Substitutions in a minibinder against MeaB

The site posed a problem of mixed chemistry: nonpolar side chains and prolines lay among arginines and acidic residues, spread over helices, strands and loops. A binder had to cover the greasy patches without leaving charges buried and unpaired. The target was MeaB, the methylmalonyl-CoA mutase-associated GTPase from Flavobacteriia, and the binder was a 94-residue, four-helix protein.

Target sequence: MAINPNFHAPEREHWNVPALAEGIRRGDRSALARGITLVESDLSTDQGAAAELLTKLQPEPSDQPSSFRLGITGNPGAGKSTLIEALGTHWSEAGHRVAVLAIDPSSSQHHGSILGDKTRMEMLGKATGAFIRPSPSAGALGGIHSQTSEVIQLFEAAGFSRIVIETVGVGQNETAIQGVVDFTLLVALPGAGDEVQGLKRGVMEAADLIWVNKADGAHKAAAEQAAGQLRQALGLFNRADDQHVEVLVGSALDQASLTPLWDALDRGLRWGWASDRTVERRRAQKRTHMTRRIQAGLWSEALDQGQSVLAELEEKVANGELSPTEGALEFLRHLSAKHR

Starting binder: MSLSDFLRELRHNTMEIIDLLRGIDDEGERAEKVHMFHSMERFRAKQNVRNPADLEAILLFLAAIEDAYDNGKNLDEQLERIRELADAFFVEEN

Computed backbone of the complex, before any changes:
Amino acid sequence: MAINPNFHAPEREHWNVPALAEGIRRGDRSALARGITLVESDLSTDQGAAAELLTKLQPEPSDQPSSFRLGITGNPGAGKSTLIEALGTHWSEAGHRVAVLAIDPSSSQHHGSILGDKTRMEMLGKATGAFIRPSPSAGALGGIHSQTSEVIQLFEAAGFSRIVIETVGVGQNETAIQGVVDFTLLVALPGAGDEVQGLKRGVMEAADLIWVNKADGAHKAAAEQAAGQLRQALGLFNRADDQHVEVLVGSALDQASLTPLWDALDRGLRWGWASDRTVERRRAQKRTHMTRRIQAGLWSEALDQGQSVLAELEEKVANGELSPTEGALEFLRHLSAKHR
Amino acid sequence: MSLSDFLRELRHNTMEIIDLLRGIDDEGERAEKVHMFHSMERFRAKQNVRNPADLEAILLFLAAIEDAYDNGKNLDEQLERIRELADAFFVEEN
């Protein structure tokens, strides 16, 4: 199988950004899906329309956020999808519109039939009425897609008041989730291959609430022990904001065990709004995101202009013909020459 | 994964989206499926396709599929256009 060398993509119609923005504001699911594709586009020809759409959908200045952005993190198999289903149902029954950016556990597990297999996330959408969007952050450094902030803005413009971002794992880039959410829930398992002291400090520092899942049957004692260890570990950290991080224990199979979790999330939401923490956190997030977009754009341009030179220099550096510093300076000189 | 294997999977997934959309009555749900297909295949391409020219061609193909869906008059036209794009994009190697 090969790409036809004579294939020429047909000329696409120009984006009708005003109409797209209006459809999104009405909560039109088709318009929202199209808008997400636009803001996530890697095509240079889409960047102007994407920027125009995001500008048109900027909210009016307000003293109160229109949404709650919840991050849910934890190791694969911790039961995040089951909790998201329960939470989505809970918020939907309370009258909130729910959007979920969900991790697709994807790649090689769905050999050649990605859309033909029922995914847990498709079943979640049907069960809750939530708008479910796969997040292609799986396997990415930091676990967050670079356009996640833009997609969140579209959800808010469409009238979603509860936005859930599911992330993969507990990697070195735990601050990535803090850059896009208001509140972070860490889902842990009793006795999962990571001991409490094996959890990275960044993960525990990012968490505002910890849920030890699957505390039922034979696992109940292990779950309580894990919760005790987590509480002890949290007591050793000096948190800058003096916030108490609750550690709760329960099971998605026991609906009564979920009520304390719902109450803790509601307390976190109300505190963030009443104290202006959410507003100030979002302001900082916008500044950081702009800087990251600039850095990514500069690197992408450098690769477009100098990939072959970079590859040659990398080989020389690896072979000891150049120091890493010398190789970097030579690459930068090459890019400067091209920009003249 | 080889470019040939990736393309075989992409062609298969493109034919599956055509069949999936035919079975969905709600226009909003169909639009979500097309977007999800585009997002997932874009992610797979970025993970598996090393050559920049091949990656760009694949990204343009995916954008063309979504454009054909978004600007079709009815489902039959939308699906016919998507199939025509797939027939034009993929070739067998000898």

Every structure and outcome here came from computation, and none was checked by experiment. Each variant was built on the baseline, the best design up to that point, and compared with it.

1. The R8S+L59I+F89Y variant underperformed the baseline in predicted binding. In helix 1, R8 had rested against target M1, which serine hardly reached. In helix 3, I59 made firmer contact with target L43 than leucine had. In helix 4, Y89 kept the phenylalanine's contacts with target I3 and F7 and its backbone hydrogen bond to N4. Binder D54, A57 and I58 all lost touch with I3, while E66 and D67 gained salt bridges to target R12. A looser hold on the target's N-terminus may explain the decline, but no single substitution could be blamed.

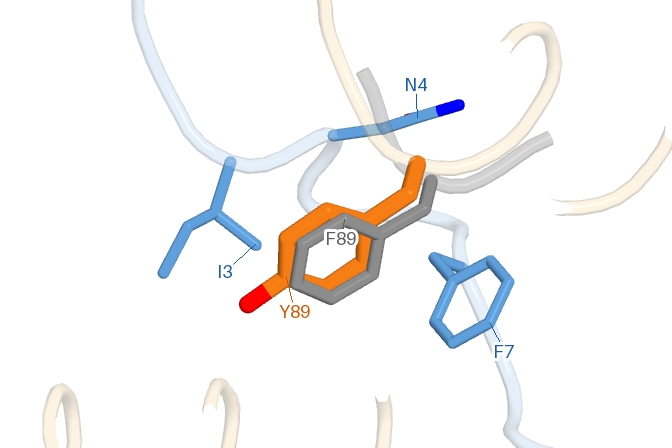
F89Y beside target I3, N4 and F7, with the old side chain in gray, the new one in orange and target residues in blue. Throughout, dashed lines are the polar contacts of just the one model drawn; some don't hold up in repeat predictions, and the text doesn't count them.

2. E16D kept the predicted affinity about the same. The helix 1 glutamate had hydrogen-bonded to target S113, whereas the shorter aspartate only grazed G112. Binder E29 gained a salt bridge to target K126. Either the hydrogen bond was worth little or the new pair offset its loss. The starting design remained the baseline.

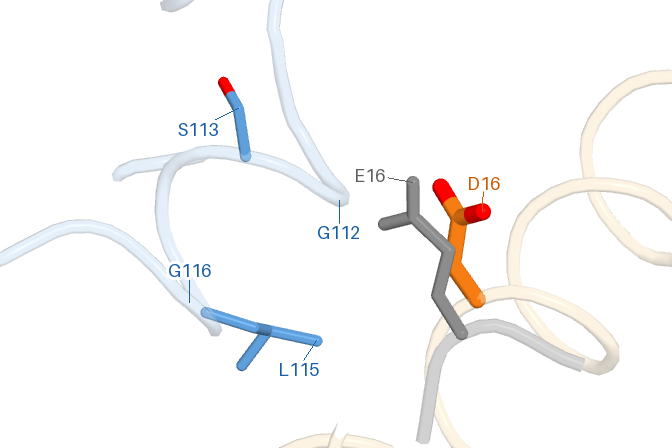
E16D with target G112, S113, L115 and G116.

3. Introducing E32R lowered modelled binding. In helix 2, E32 had formed a salt bridge with target R29 and lain against F131. Arginine lost both interactions and only brushed I132, and the hydrogen bond from binder S39 to target R133 disappeared too. Putting a positive charge where an acid had paired with a target arginine was the likely cost, and E32 stayed.

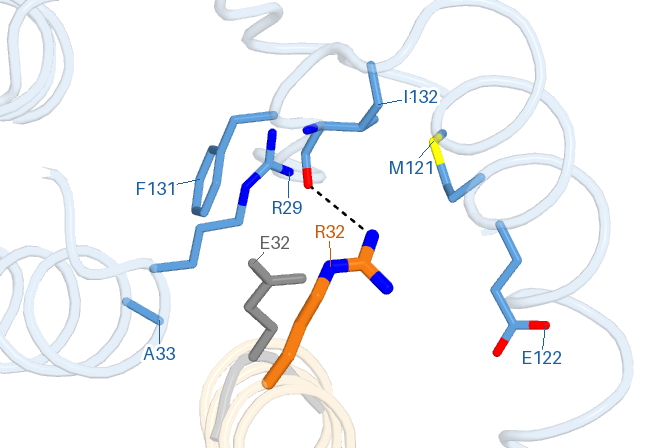
E32R with target R29, A33, F131 and I132.

4. E16K left the binder about as sticky as before in the model. Lysine gave up the hydrogen bond to target S113 and made only glancing contact with L115 and G116, and the salt bridge between binder E29 and target K126 appeared again. Since both shortening the side chain and reversing its charge were tolerated, position 16 seemed to contribute little. The baseline was unchanged.

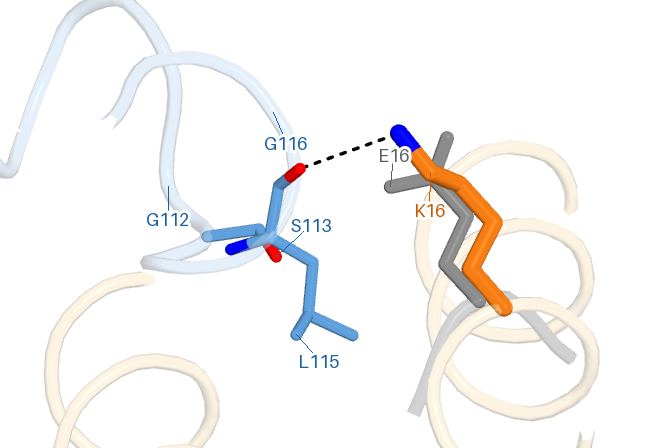
E16K with target G112, S113, L115 and G116.

5. The predicted binding of S39E fell short of the baseline. The helix 2 serine had hydrogen-bonded to target R133. Glutamate reached target P136 instead and brought its charge close to target E40. Nearby, binder H38 lost contact with target T37, and binder R42 no longer lay against E40. Repulsion between the two acids probably unsettled this stretch of helix, so serine was retained.

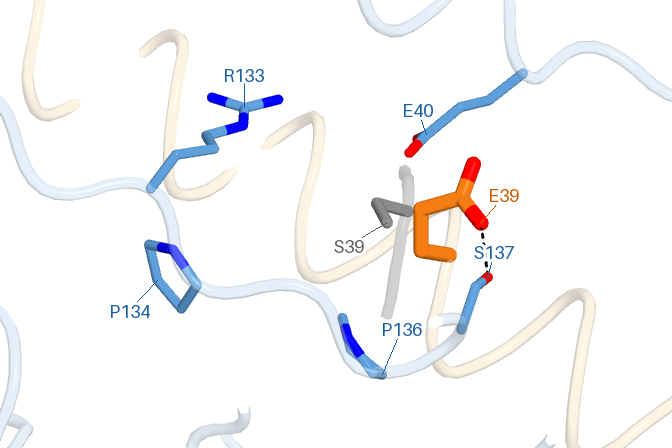
S39E with target E40, R133, P134 and P136.

6. F89D sharply reduced the computed affinity. Aspartate preserved the backbone hydrogen bond to target N4 and still touched F7, but it lost I3. The damage spread, as binder I58 also lost I3 and binder L85 and A88 lost F7. The phenyl ring appeared to hold together a hydrophobic cluster in which a small, charged side chain was a poor substitute.

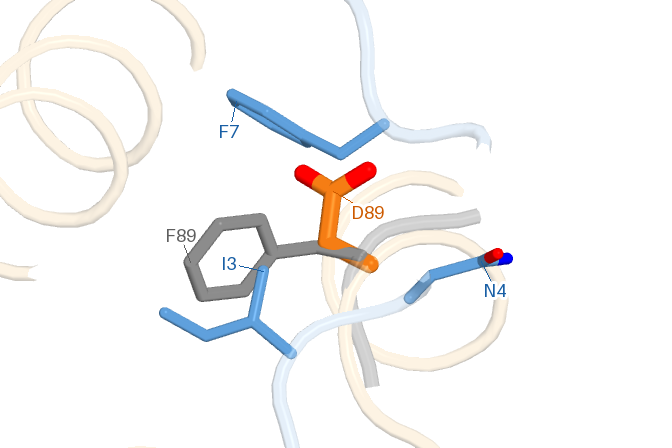
F89D with target I3, N4 and F7.

7. Introducing F89R also caused a large drop in predicted binding. Like aspartate, arginine kept the backbone bond to target N4 and contact with F7 while losing I3. Binder V91 also came away from target A2. With charges of both signs faring badly, the likeliest requirement was a nonpolar side chain covering I3 and F7 together. F89 stayed in the baseline.

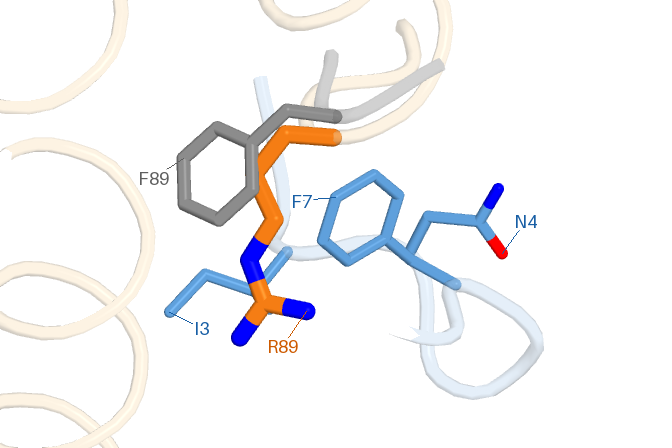
F89R with target I3, N4 and F7.

8. R44Q made the binder neither more nor less sticky to any clear degree in the model. R44, in helix 2, had no consistent partner, whereas glutamine touched target H111 and hydrogen-bonded to it. Binder E66 and D67 gained salt bridges to target R12, and binder S39 lost its bond to target R133. The added polar contacts brought no net benefit, perhaps because they competed with water, and the substitution was not kept.

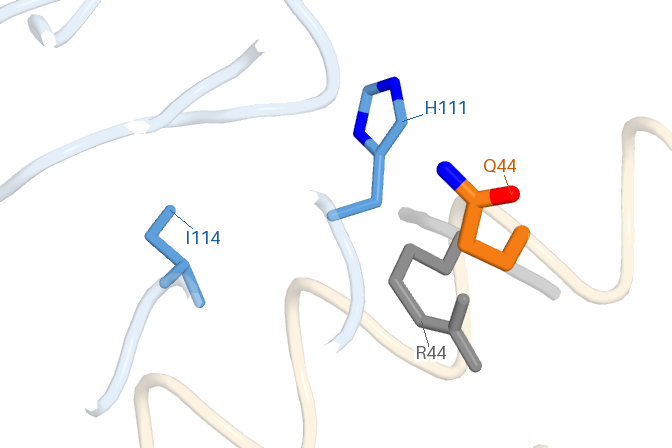
R44Q with target H111 and I114.

9. The L59F variant outperformed the baseline in predicted binding. Leucine in helix 3 had scarcely reached target D42 and L43, while phenylalanine settled against both, with no other contacts changing. The larger ring probably filled a gap over this loop and buried more nonpolar surface. Isoleucine in variant 1 had engaged only L43, although its effect could not be separated from the accompanying substitutions. L59F entered the baseline.

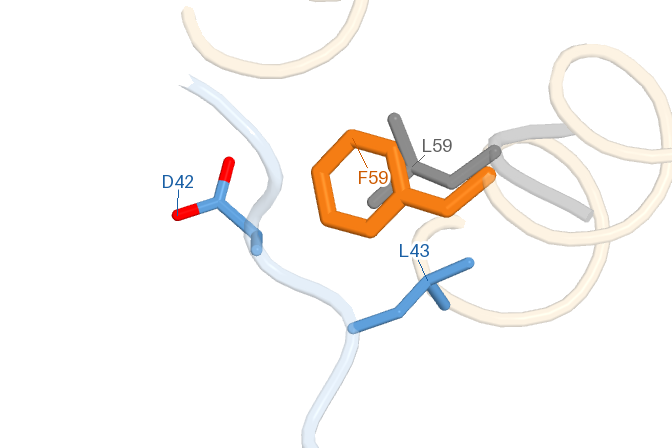
L59F with target D42 and L43.

10. D70Y raised the predicted affinity. In helix 3, D70 had touched target R34 and formed a salt bridge with it; tyrosine kept the contact without the charge pair. An aromatic ring can lie along an arginine side chain and costs less to remove from water than a carboxylate, which may explain the gain. Binder D26 also gained a salt bridge to target R29, and binder H35 shifted from target R34 toward I36 and R133, so the benefit may have been partly indirect. D70Y was carried forward alongside L59F.

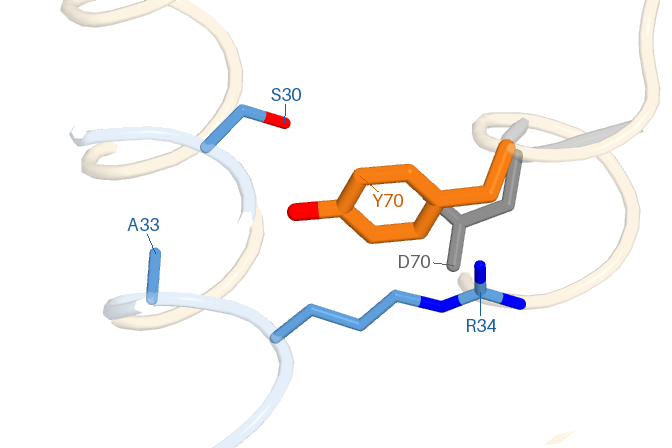
D70Y with target S30, A33 and R34.

11. Introducing E93D left modelled binding essentially intact. In the binder's C-terminal tail, E93 had lain against target M1 and A2. Aspartate lost A2 but kept M1 and hydrogen-bonded to its backbone, and binder P52 gained contact with target Q307. This looked like an even trade at a position that accepted either acid, and the baseline kept E93.

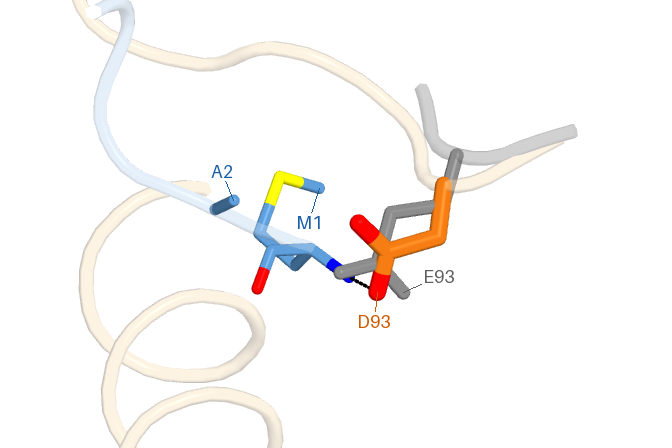
E93D with target M1 and A2.

12. H35S+M36E+E66S made the binder stickier toward the target in the model. In helix 2, H35 had touched target A33, I36 and R133 and hydrogen-bonded to T37 and R133. Serine lost the I36 contact but kept both hydrogen bonds, added one to the A33 backbone, and bonded to R133 through its own backbone. E36 kept methionine's contact with target P134 but not with R133. In helix 3, S66 gave up glutamate's hydrogen bond to T37 and hardly touched it. Elsewhere, binder R42 gained a hydrogen bond to target Q147 and binder L60 met target A9, while binder K33 lost a salt bridge to target E122 and binder S39 lost its bond to R133. The small serine at 35 may have let helix 2 seat more closely, but no variant isolated it. All three substitutions joined the baseline.

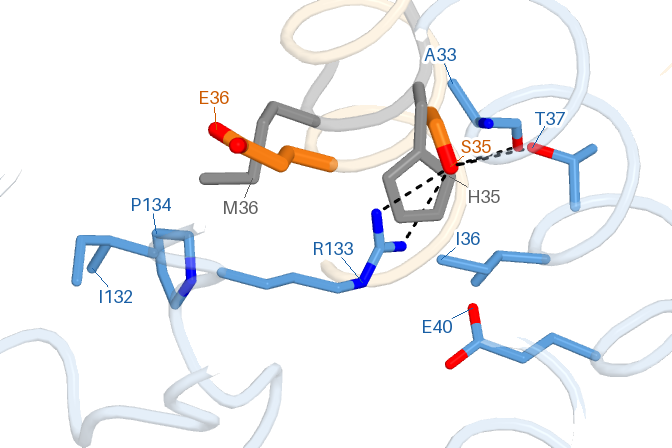
H35S and M36E with target A33, I36, T37, R133 and P134.

13. The R44G+K46I+F90H variant fell far below the baseline in predicted binding, and the model could not place it reliably on the target. Its contacts therefore could not explain the result. In the baseline, K46 of helix 2 had formed a salt bridge with target D42, F90 in the tail had rested on target M1, and R44 had lacked a steady partner. Isoleucine removed the charge, histidine made the M1 contact site more polar, and glycine could have weakened the helix. Any of these might have contributed, and none was kept.

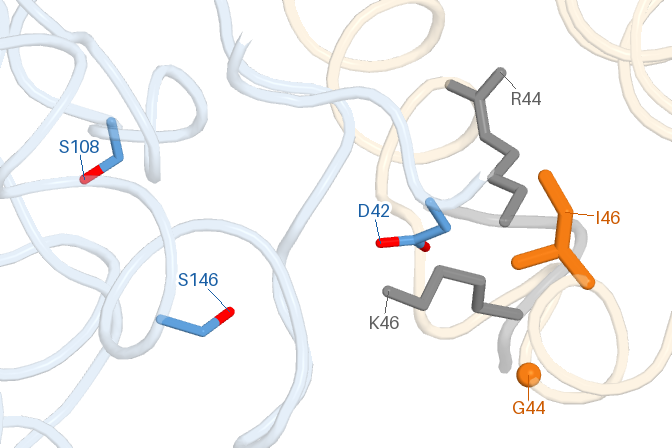
K46I and R44G with target D42, S108 and S146.

14. M40L left the computed affinity about where it was. The helix 2 methionine had lain against target P136, and leucine met S107 and I114 instead. Binder Y70 also gained contact and a hydrogen bond with target T37. One nonpolar contact seemed to replace another of similar value, and M40 was retained.

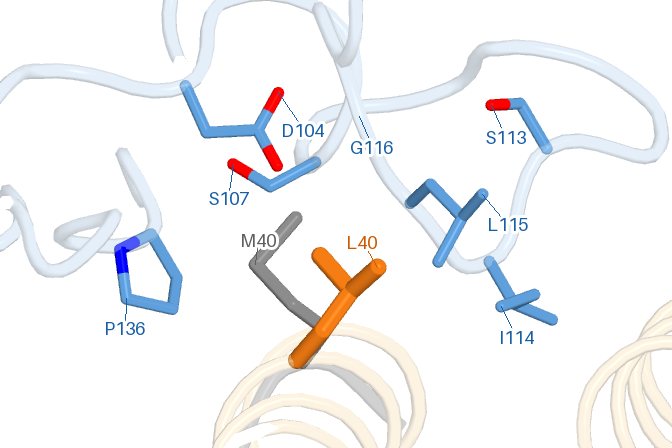
M40L with target S107, I114 and P136.

The best design was variant 12, which carried H35S+M36E+L59F+E66S+D70Y. It was predicted to bind far better than the starting design, with a confidently modelled interface.

Final binder: MSLSDFLRELRHNTMEIIDLLRGIDDEGERAEKVSEFHSMERFRAKQNVRNPADLEAIFLFLAAISDAYYNGKNLDEQLERIRELADAFFVEEN

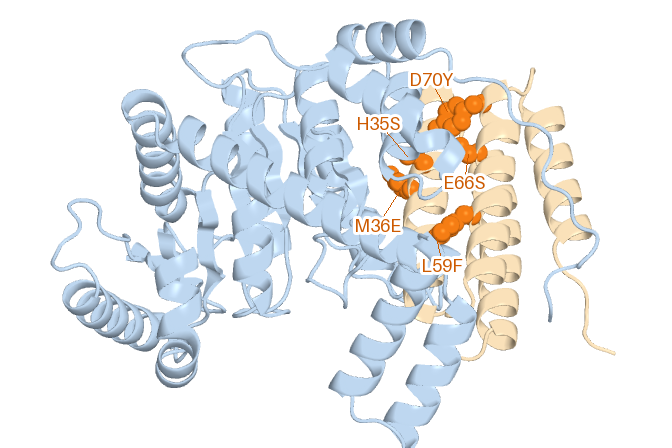
The final complex, with the target in pale blue, the binder in pale orange and the side chains that differ from the start as orange spheres.

Against this target, the predictions favored nonpolar cover for the N-terminal segment, above all binder F89 against target I3 and F7, supported by I58 and L85 and by backbone hydrogen bonds from residues 88, 89 and 91. They favored aromatic rings at binder 59, over target D42 and L43, and at binder 70, against target R34. Along helix 2, they favored an acid at 32 to pair with target R29 and a small, neutral, polar side chain at 39 near target E40. Serine at 35, bonding to target A33, T37 and R133, was favored only as a set with binder E36 and S66. Binder positions 16, 40, 44 and 93 tolerated the single substitutions tried. The changes to avoid, by these predictions, were either charge at 89, a positive charge at 32, an acid at 39, and the combinations R8S+L59I+F89Y and, especially, R44G+K46I+F90H.